The target is UPF0310 protein A7A09_003255 from Paracoccus.

Target sequence: MSAKTQSSSDTVAEQPVPAQAQAETRNWIAVVPRDHALENIGGDFAMLEHGKLGPLLRLTPGDWLIYYSPRSLQSGGEVLKAFTAIGTVRDAEPYQIRMDGGAMGFRRDINWLSATEIQLADLTQKLDFTRGSWGMLARRGLFEITDADRRVIRAAMTGG

Starting minibinder sequence: SEEEEKKEMIAEASRILPMAPPEFLKKLAKEAPSLSPEEVGEKFDQAAKDFRETIKKLEELAQ

Structure prediction before any mutation:
């Protein structure tokens, strides 16, 4: 492709690229129980690791965020092992909120897609990240996946 | 890159936590090259916890 020359006089094919447009979008899986996923979907936000700021700072506008829910509740629930949400990070910063009980937490706004849950077992043969030491990955709570894996999950969850 | 990620994290957090002590941000900027993005995030989470504890103590003294 042509035209990486700056200040080209005639073909104005190049203009300054905004900072956001220069960054590759990334694809994230966060591990949360289903009940938290449903709450986050209903409020158009993500809250990670019990309201921590750090994980939210790693997200960048336009990144993909997928929730994987091993269980229906944090404790006392049922085993689920399903992808429960998928969306993109909105162009807005994390913000602080007061949670029930007076504790403070952080949220980040997400454009959640209309999607259906899909069992991990239904996709295992098609996903790269499940072939390695992904149990260690899942314990991190937030980890990156490839574009290829995101496409598999998105297609399954949205019919696209 | 990790370095770009950390720079963005620090810039974003500085806008979100405007009351972060200047010395904390200066120390973090010096440490950040040797930290992973996850570790930078942990520093901010610890700072947020320390700030909350400080505010709680000040509220107790005001009673």

All structures and binding outcomes here are computed predictions; none were measured.

## Asp45Met and Ala48Trp

Should a binder carrying Asp45Met and Ala48Trp bind worse than the starting design, our first incumbent? Yes, it is predicted to. Asp45, in the binder's third helix, touches target Lys52 and Leu53 and hydrogen-bonds to the backbone of Leu53 and Gly54. Methionine cannot replace those bonds. The mutant docks differently, with Met45 against target Leu53, Pro94 and Phe106, and position 48 trading a faint touch on Phe106 for Leu57. Either change could be responsible.

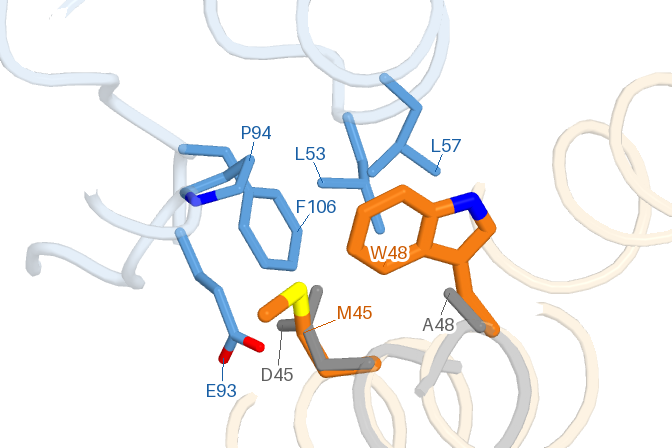
Asp45Met and Ala48Trp near target Leu53, Leu57 and Phe106 (blue), with old side chains gray, new ones orange and the old binder overlaid on the new pose. Here and below, any dashes link polar atoms that lie close in one sampled model; the text goes by what most predictions agree on, which may be fewer bonds.

## Asp45Thr

Is Asp45Thr deleterious to binding? Yes, in the prediction, and no reliable pose emerges. Threonine is polar but uncharged, and probably cannot engage the target backbone as aspartate's carboxylate does.

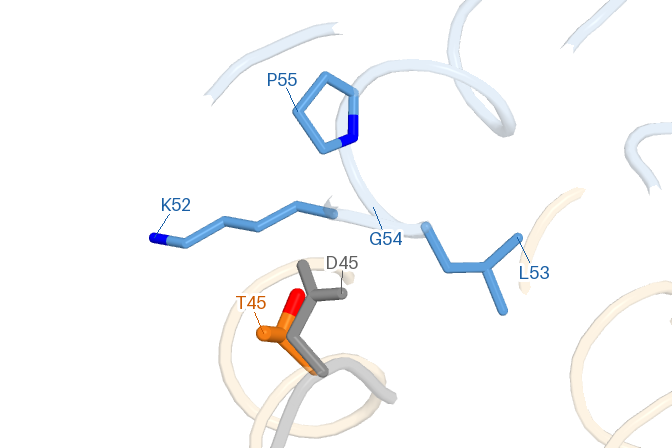
Asp45Thr, overlaid on the earlier pose, beside target Lys52, Leu53 and Gly54.

## Phe44Ile

Good or bad for binding: Phe44Ile? Very good, as modelled. In the third helix, phenylalanine rests on target Leu57, whereas isoleucine meets both Leu53 and Leu57. Binder Ile16 also reaches Leu53, although binder Ala13 leaves Leu57. The smaller, branched side chain seems to fit this hydrophobic patch more snugly. The mutant becomes the incumbent.

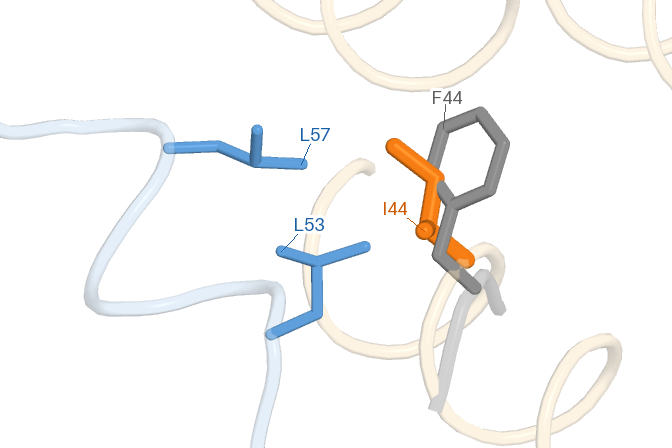
Phe44Ile beside target Leu53 and Leu57.

## Arg15Leu

Is binding stronger or weaker with Arg15Leu? It is predicted to be far weaker. Arg15, in the binder's first helix, forms a salt bridge with target Glu93, which leucine only grazes. Binder Leu17 also loses target Phe106. The site appears to need a positive charge.

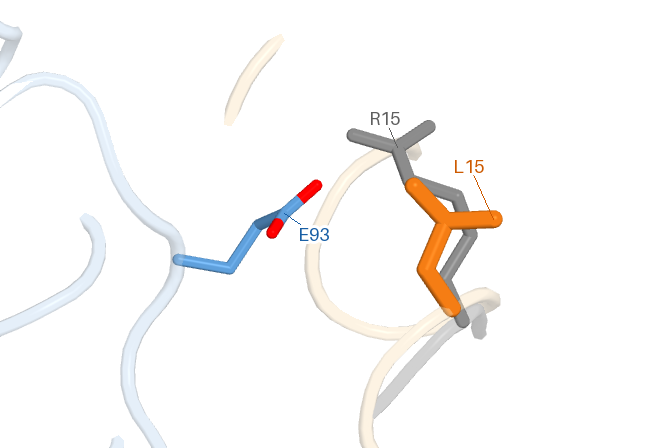
Arg15Leu beside target Glu93.

## Asp45Phe and Arg52Met

Are Asp45Phe and Arg52Met together likely to strengthen binding? No, they are expected to weaken it greatly. The binder adopts another pose, where Phe45 lies against target Leu53, Glu93 and Pro94 without aspartate's hydrogen bonds. Arg52 leaned on target Met104, but Met52 finds no lasting partner. The lost bonds are a plausible cause, though the changes are not separated.

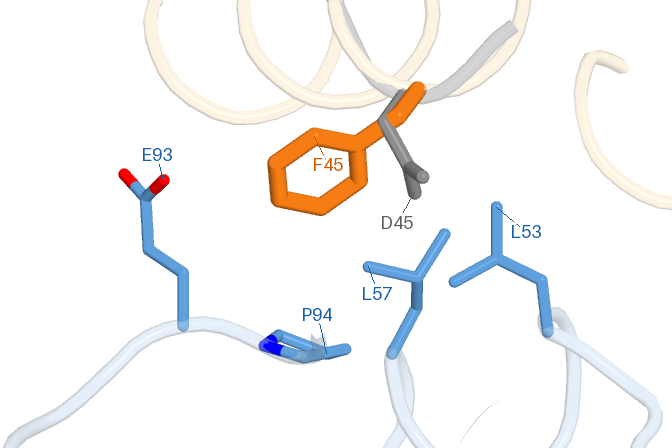
Asp45Phe near target Leu53, Glu93 and Pro94, with the old binder overlaid on the new pose.

## Glu5Gln and Met9Lys

What would you expect Glu5Gln with Met9Lys to do to binding? The prediction is a severe weakening, with no dependable pose. In the incumbent's first helix, Glu5 pairs with target Arg26 and Arg58, while Met9 covers Leu57 and Arg58. Removing a negative charge and adding a positive one near these arginines probably turns attraction into repulsion.

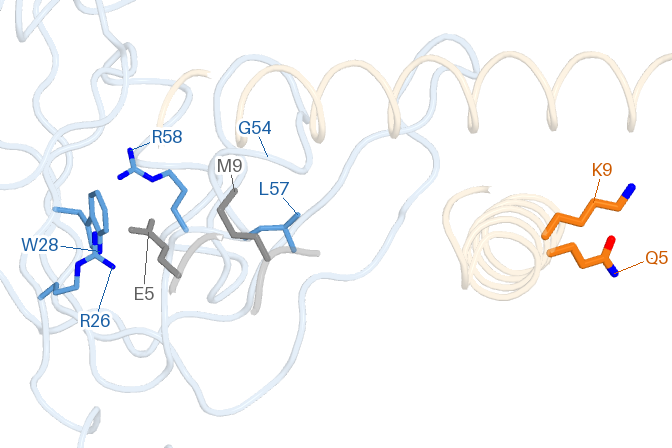
Glu5Gln and Met9Lys, overlaid on the earlier pose, near target Arg26, Leu57 and Arg58.

## Pro37Leu

Should the Pro37Leu mutant bind worse than the incumbent? Yes, its computed binding is worse. Proline, in the third helix, sits against target Arg58, while leucine merely brushes Arg26 and Arg58. Binder Glu5 also loses its salt bridge to Arg58, suggesting that the compact ring helps position that arginine.

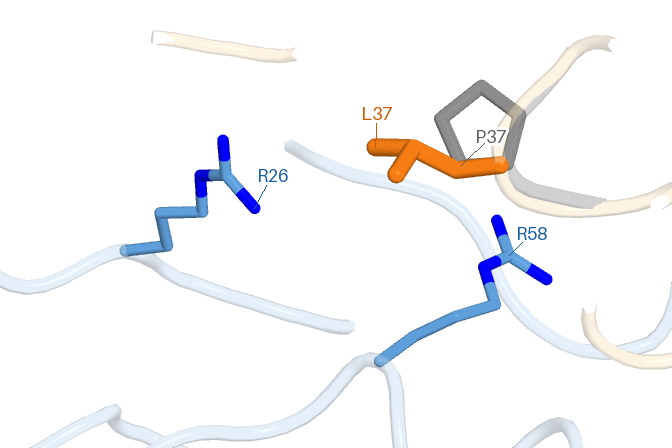
Pro37Leu near target Arg26 and Arg58.

## Glu8Arg

Is Glu8Arg deleterious? No, it is predicted to be advantageous. Glu8, in the binder's first helix, has no consistent partner. Arginine reaches target Thr60 and donates hydrogen bonds to the backbone of Leu57 and Leu59. These gains apparently outweigh both the nearby positive charge of target Arg26 and binder Glu12's loss of packing against Glu93 and its salt bridge to Arg108. The change joins Ile44 in the incumbent.

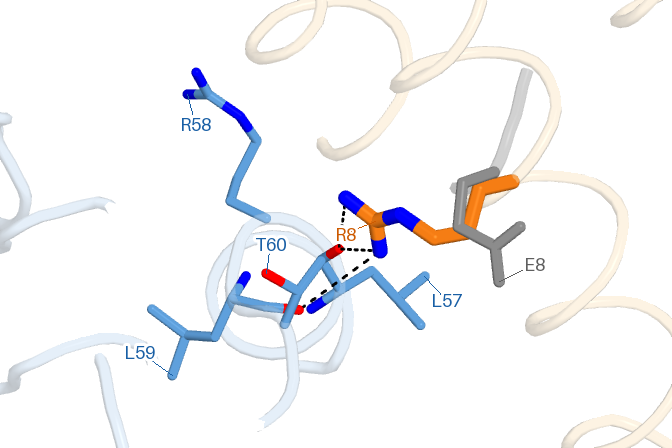
Glu8Arg beside target Leu57, Leu59 and Thr60.

## Met9Tyr and Pro37Asp

Good or bad for binding: Met9Tyr with Pro37Asp? Very bad, by prediction, and the binder cannot be placed with confidence. Both original residues touch target Arg58, and Met9 also covers Leu57. Tyrosine may be too bulky, or aspartate may be a poor substitute for proline's ring.

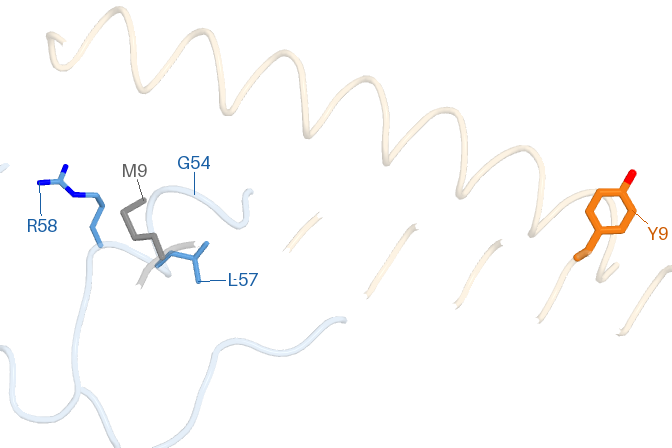
Met9Tyr, overlaid on the earlier pose, near target Gly54, Leu57 and Arg58.

## Glu12Ile

Stronger or weaker: which describes binding with Glu12Ile? Neither; the modelled binding is about equal. Both side chains touch target Leu57, and isoleucine replaces a like-charge encounter with target Glu93 by packing against it. That looks helpful, so the contacts do not explain the tie. The incumbent keeps Glu12.

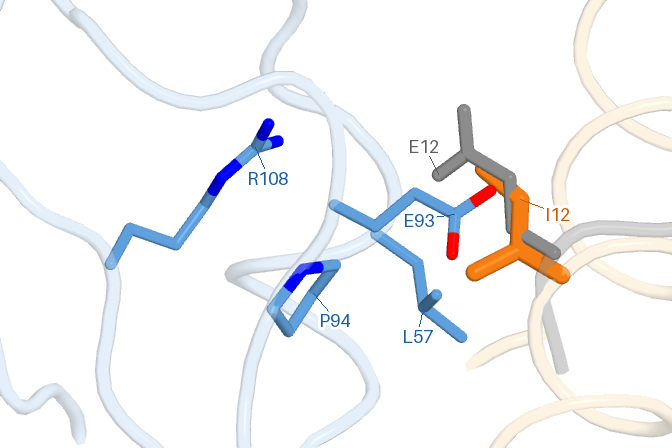
Glu12Ile among target Leu57, Glu93, Pro94 and Arg108.

## Gly41Met

Is Gly41Met likely to strengthen binding? No, a large loss is predicted. Glycine, in the third helix, just skims target Gly54. Methionine presses against Gly54, Pro55 and Arg58, and binder Glu38 gains a salt bridge to Arg58. However, binder Pro37 and Asp45 lose their packing against Arg58 and Leu53, respectively. The added bulk probably wedges apart a close fit.

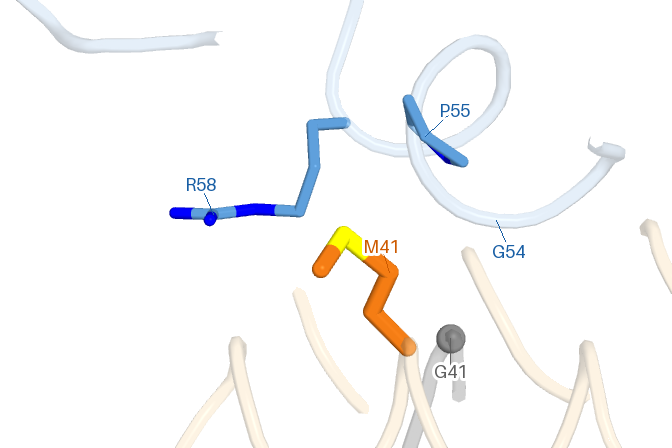
Gly41Met beside target Gly54, Pro55 and Arg58.

## Phe51Gln and Arg52Ala

What, if anything, should Phe51Gln with Arg52Ala do to binding? They are expected to strengthen it. Binder Phe51 has no stable target contact, whereas glutamine hydrogen-bonds to target Gln96. Alanine preserves arginine's contact with target Met104, and binder Ala48 settles onto target Phe106. The third helix may sit better against these strand residues, though neither change can be credited alone. Both enter the incumbent.

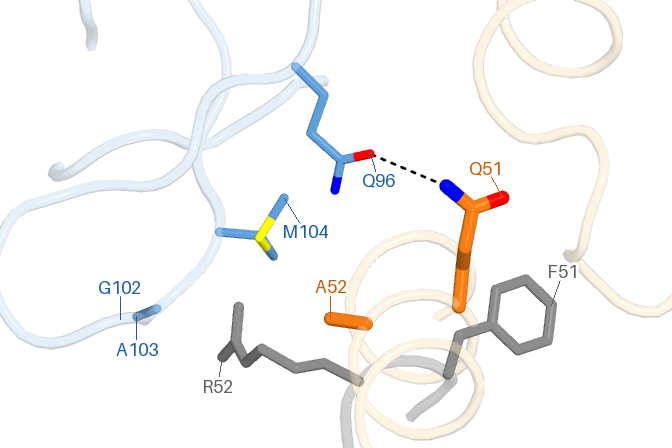
Phe51Gln and Arg52Ala near target Gln96 and Met104.

## Ile44Phe

Should the reversal Ile44Phe bind worse than the incumbent? Yes, according to the prediction. Phenylalanine keeps target Leu57, but binder positions 44 and 16 both lose Leu53, and Arg8 leaves target Thr60. Binder Glu12 regains target Glu93, Pro94 and Arg108, apparently without making up the difference. This supports the value of covering Leu53.

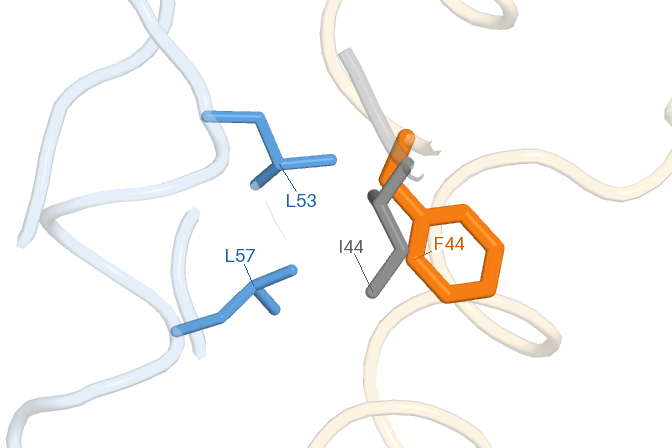
Ile44Phe beside target Leu53 and Leu57.

## Glu5Trp

Is Glu5Trp deleterious? No, it is modelled as neutral. Tryptophan gives up the salt bridges to target Arg26 and Arg58, but lies against both and Trp28, and hydrogen-bonds to Arg58's backbone. Among nearby adjustments, binder Glu38 replaces Pro37 against Arg58. Broad packing seems to compensate for the lost charge pairing. The incumbent stays.

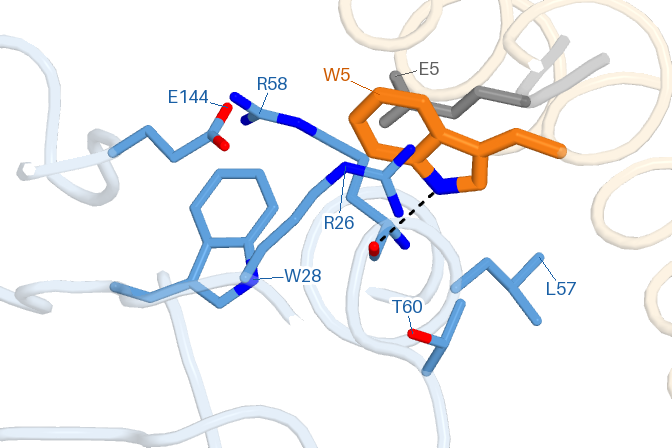
Glu5Trp among target Arg26, Trp28 and Arg58.

## Ala52Gly

Good or bad for binding: Ala52Gly? Neither, as computed. Alanine's methyl group rests on target Met104, whereas glycine scarcely reaches Met104 or Gln96. Binder Ala48 picks up target Leu53, perhaps offsetting a small loss. Ala52 is retained.

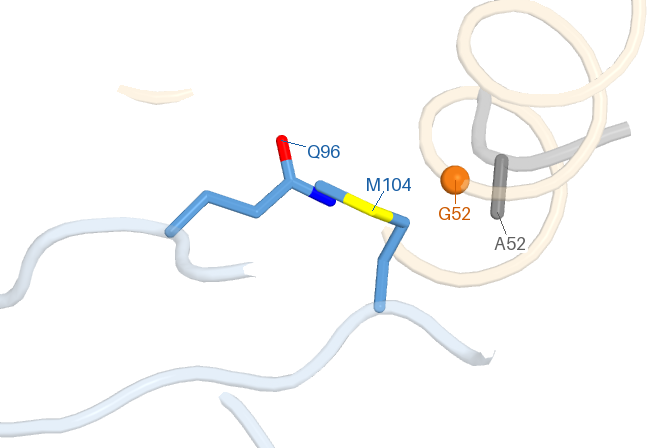
Ala52Gly near target Gln96 and Met104.

## Asp45Arg

Does Asp45Arg make binding stronger or weaker? Much weaker, in the prediction. Aspartate's hydrogen bonds to the target backbone vanish, and arginine holds on to nothing. The pose shifts, separating binder Arg8 from target Thr60 and binder Pro37 from target Arg58. A long, positive side chain seems ill suited to a site offering backbone NH groups beside a lysine.

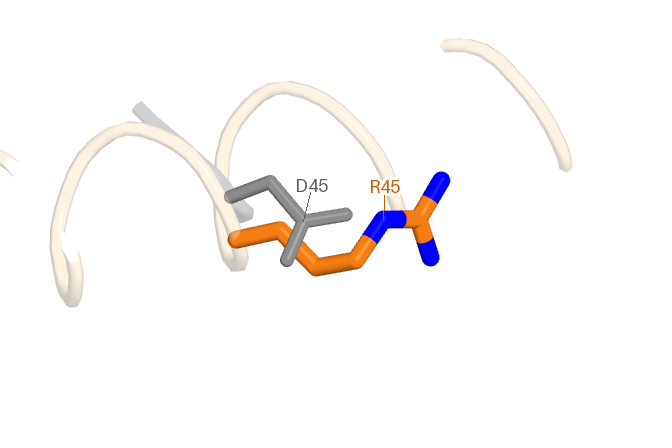
Asp45Arg, with the old binder overlaid on the new pose and no target residue near enough to draw.

## Ile44Leu

Is Ile44Leu likely to strengthen binding? No, it is predicted to be neutral. Isoleucine nestles against target Leu53 and Leu57, while leucine only grazes Leu57, so the contacts leave this tie unexplained. The incumbent keeps isoleucine.

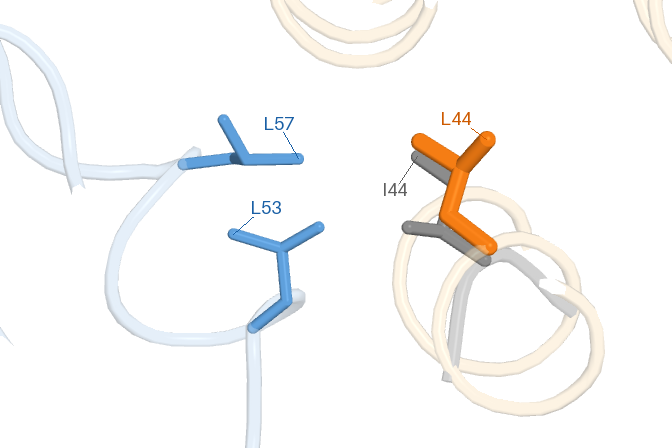
Ile44Leu beside target Leu53 and Leu57.

## Leu17Ile and Glu59Leu

What would you expect from Leu17Ile with Glu59Leu? Weaker binding is predicted. Leu17, in a binder loop, touches target Leu53 and Phe106, but isoleucine keeps only Phe106. In the third helix, Glu59's salt bridge to target Arg98 disappears, and leucine finds no replacement partner. Either loss could matter.

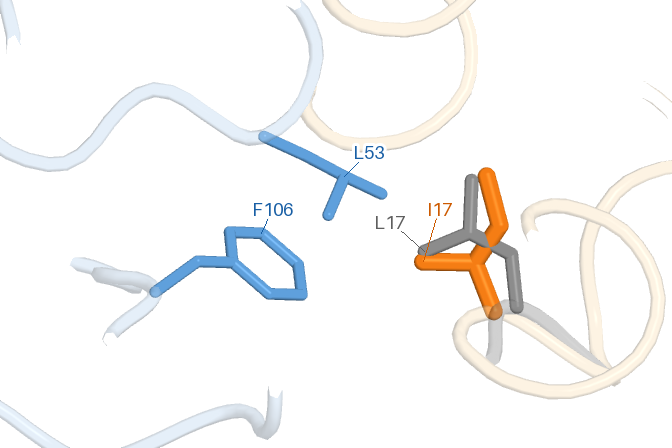
Leu17Ile beside target Leu53 and Phe106.

## Met9Gln and Asp45Glu

Should the mutant with Met9Gln and Asp45Glu bind worse than the incumbent? Yes, far worse as modelled, with no trustworthy pose. Glutamine puts a polar group where methionine covered target Leu57 and Arg58. Glutamate keeps aspartate's charge but may overshoot the backbone of target Leu53 and Gly54. Their separate effects are unknown.

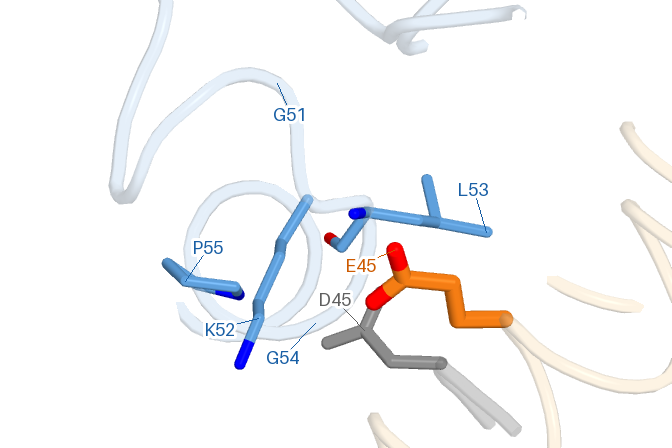
Asp45Glu near target Lys52, Leu53 and Gly54.

## What the target wants

The best design carries Glu8Arg, Phe44Ile, Phe51Gln and Arg52Ala. It has a confidently modelled interface and is predicted to bind far better than the start.

Its sequence: SEEEEKKRMIAEASRILPMAPPEFLKKLAKEAPSLSPEEVGEKIDQAAKDQAETIKKLEELAQ

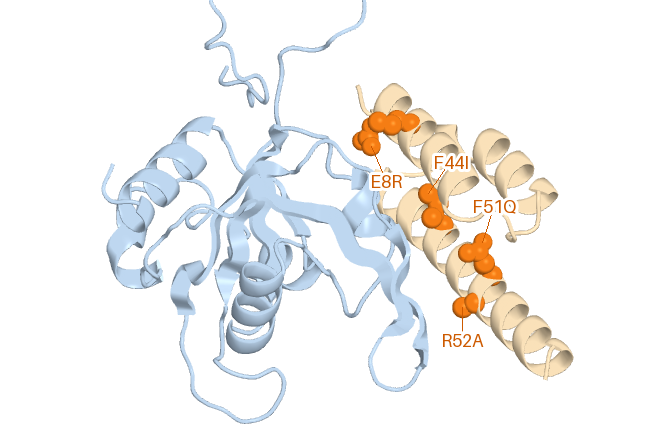
The final complex, with the target pale blue, the binder pale orange and side chains that differ from the start as orange spheres.

The predictions favor covering target Leu53, Leu57 and Phe106 with nonaromatic hydrophobic side chains: binder Met9, Ile16, Leu17 and isoleucine or leucine at 44. Beside them, they favor Asp45 bonded to the target backbone, since every mutant replacing it fares worse, along with compact Gly41 and Pro37.

Around this center, they favor binder Arg15 facing target Glu93, Arg8 reaching the target backbone, and Gln51 with a small residue at 52 near target Gln96 and Met104. Binder Glu38 and Glu59 pair with target Arg140 and Arg98, though neither is tested alone. Position 5 accepts glutamate or tryptophan, and position 12 glutamate or isoleucine.

The predictions argue against bulk at binder position 41, phenylalanine at 44, leucine at 15 or 37, and giving up Asp45. Replacing Met9 also looks risky, although that evidence comes only from paired changes.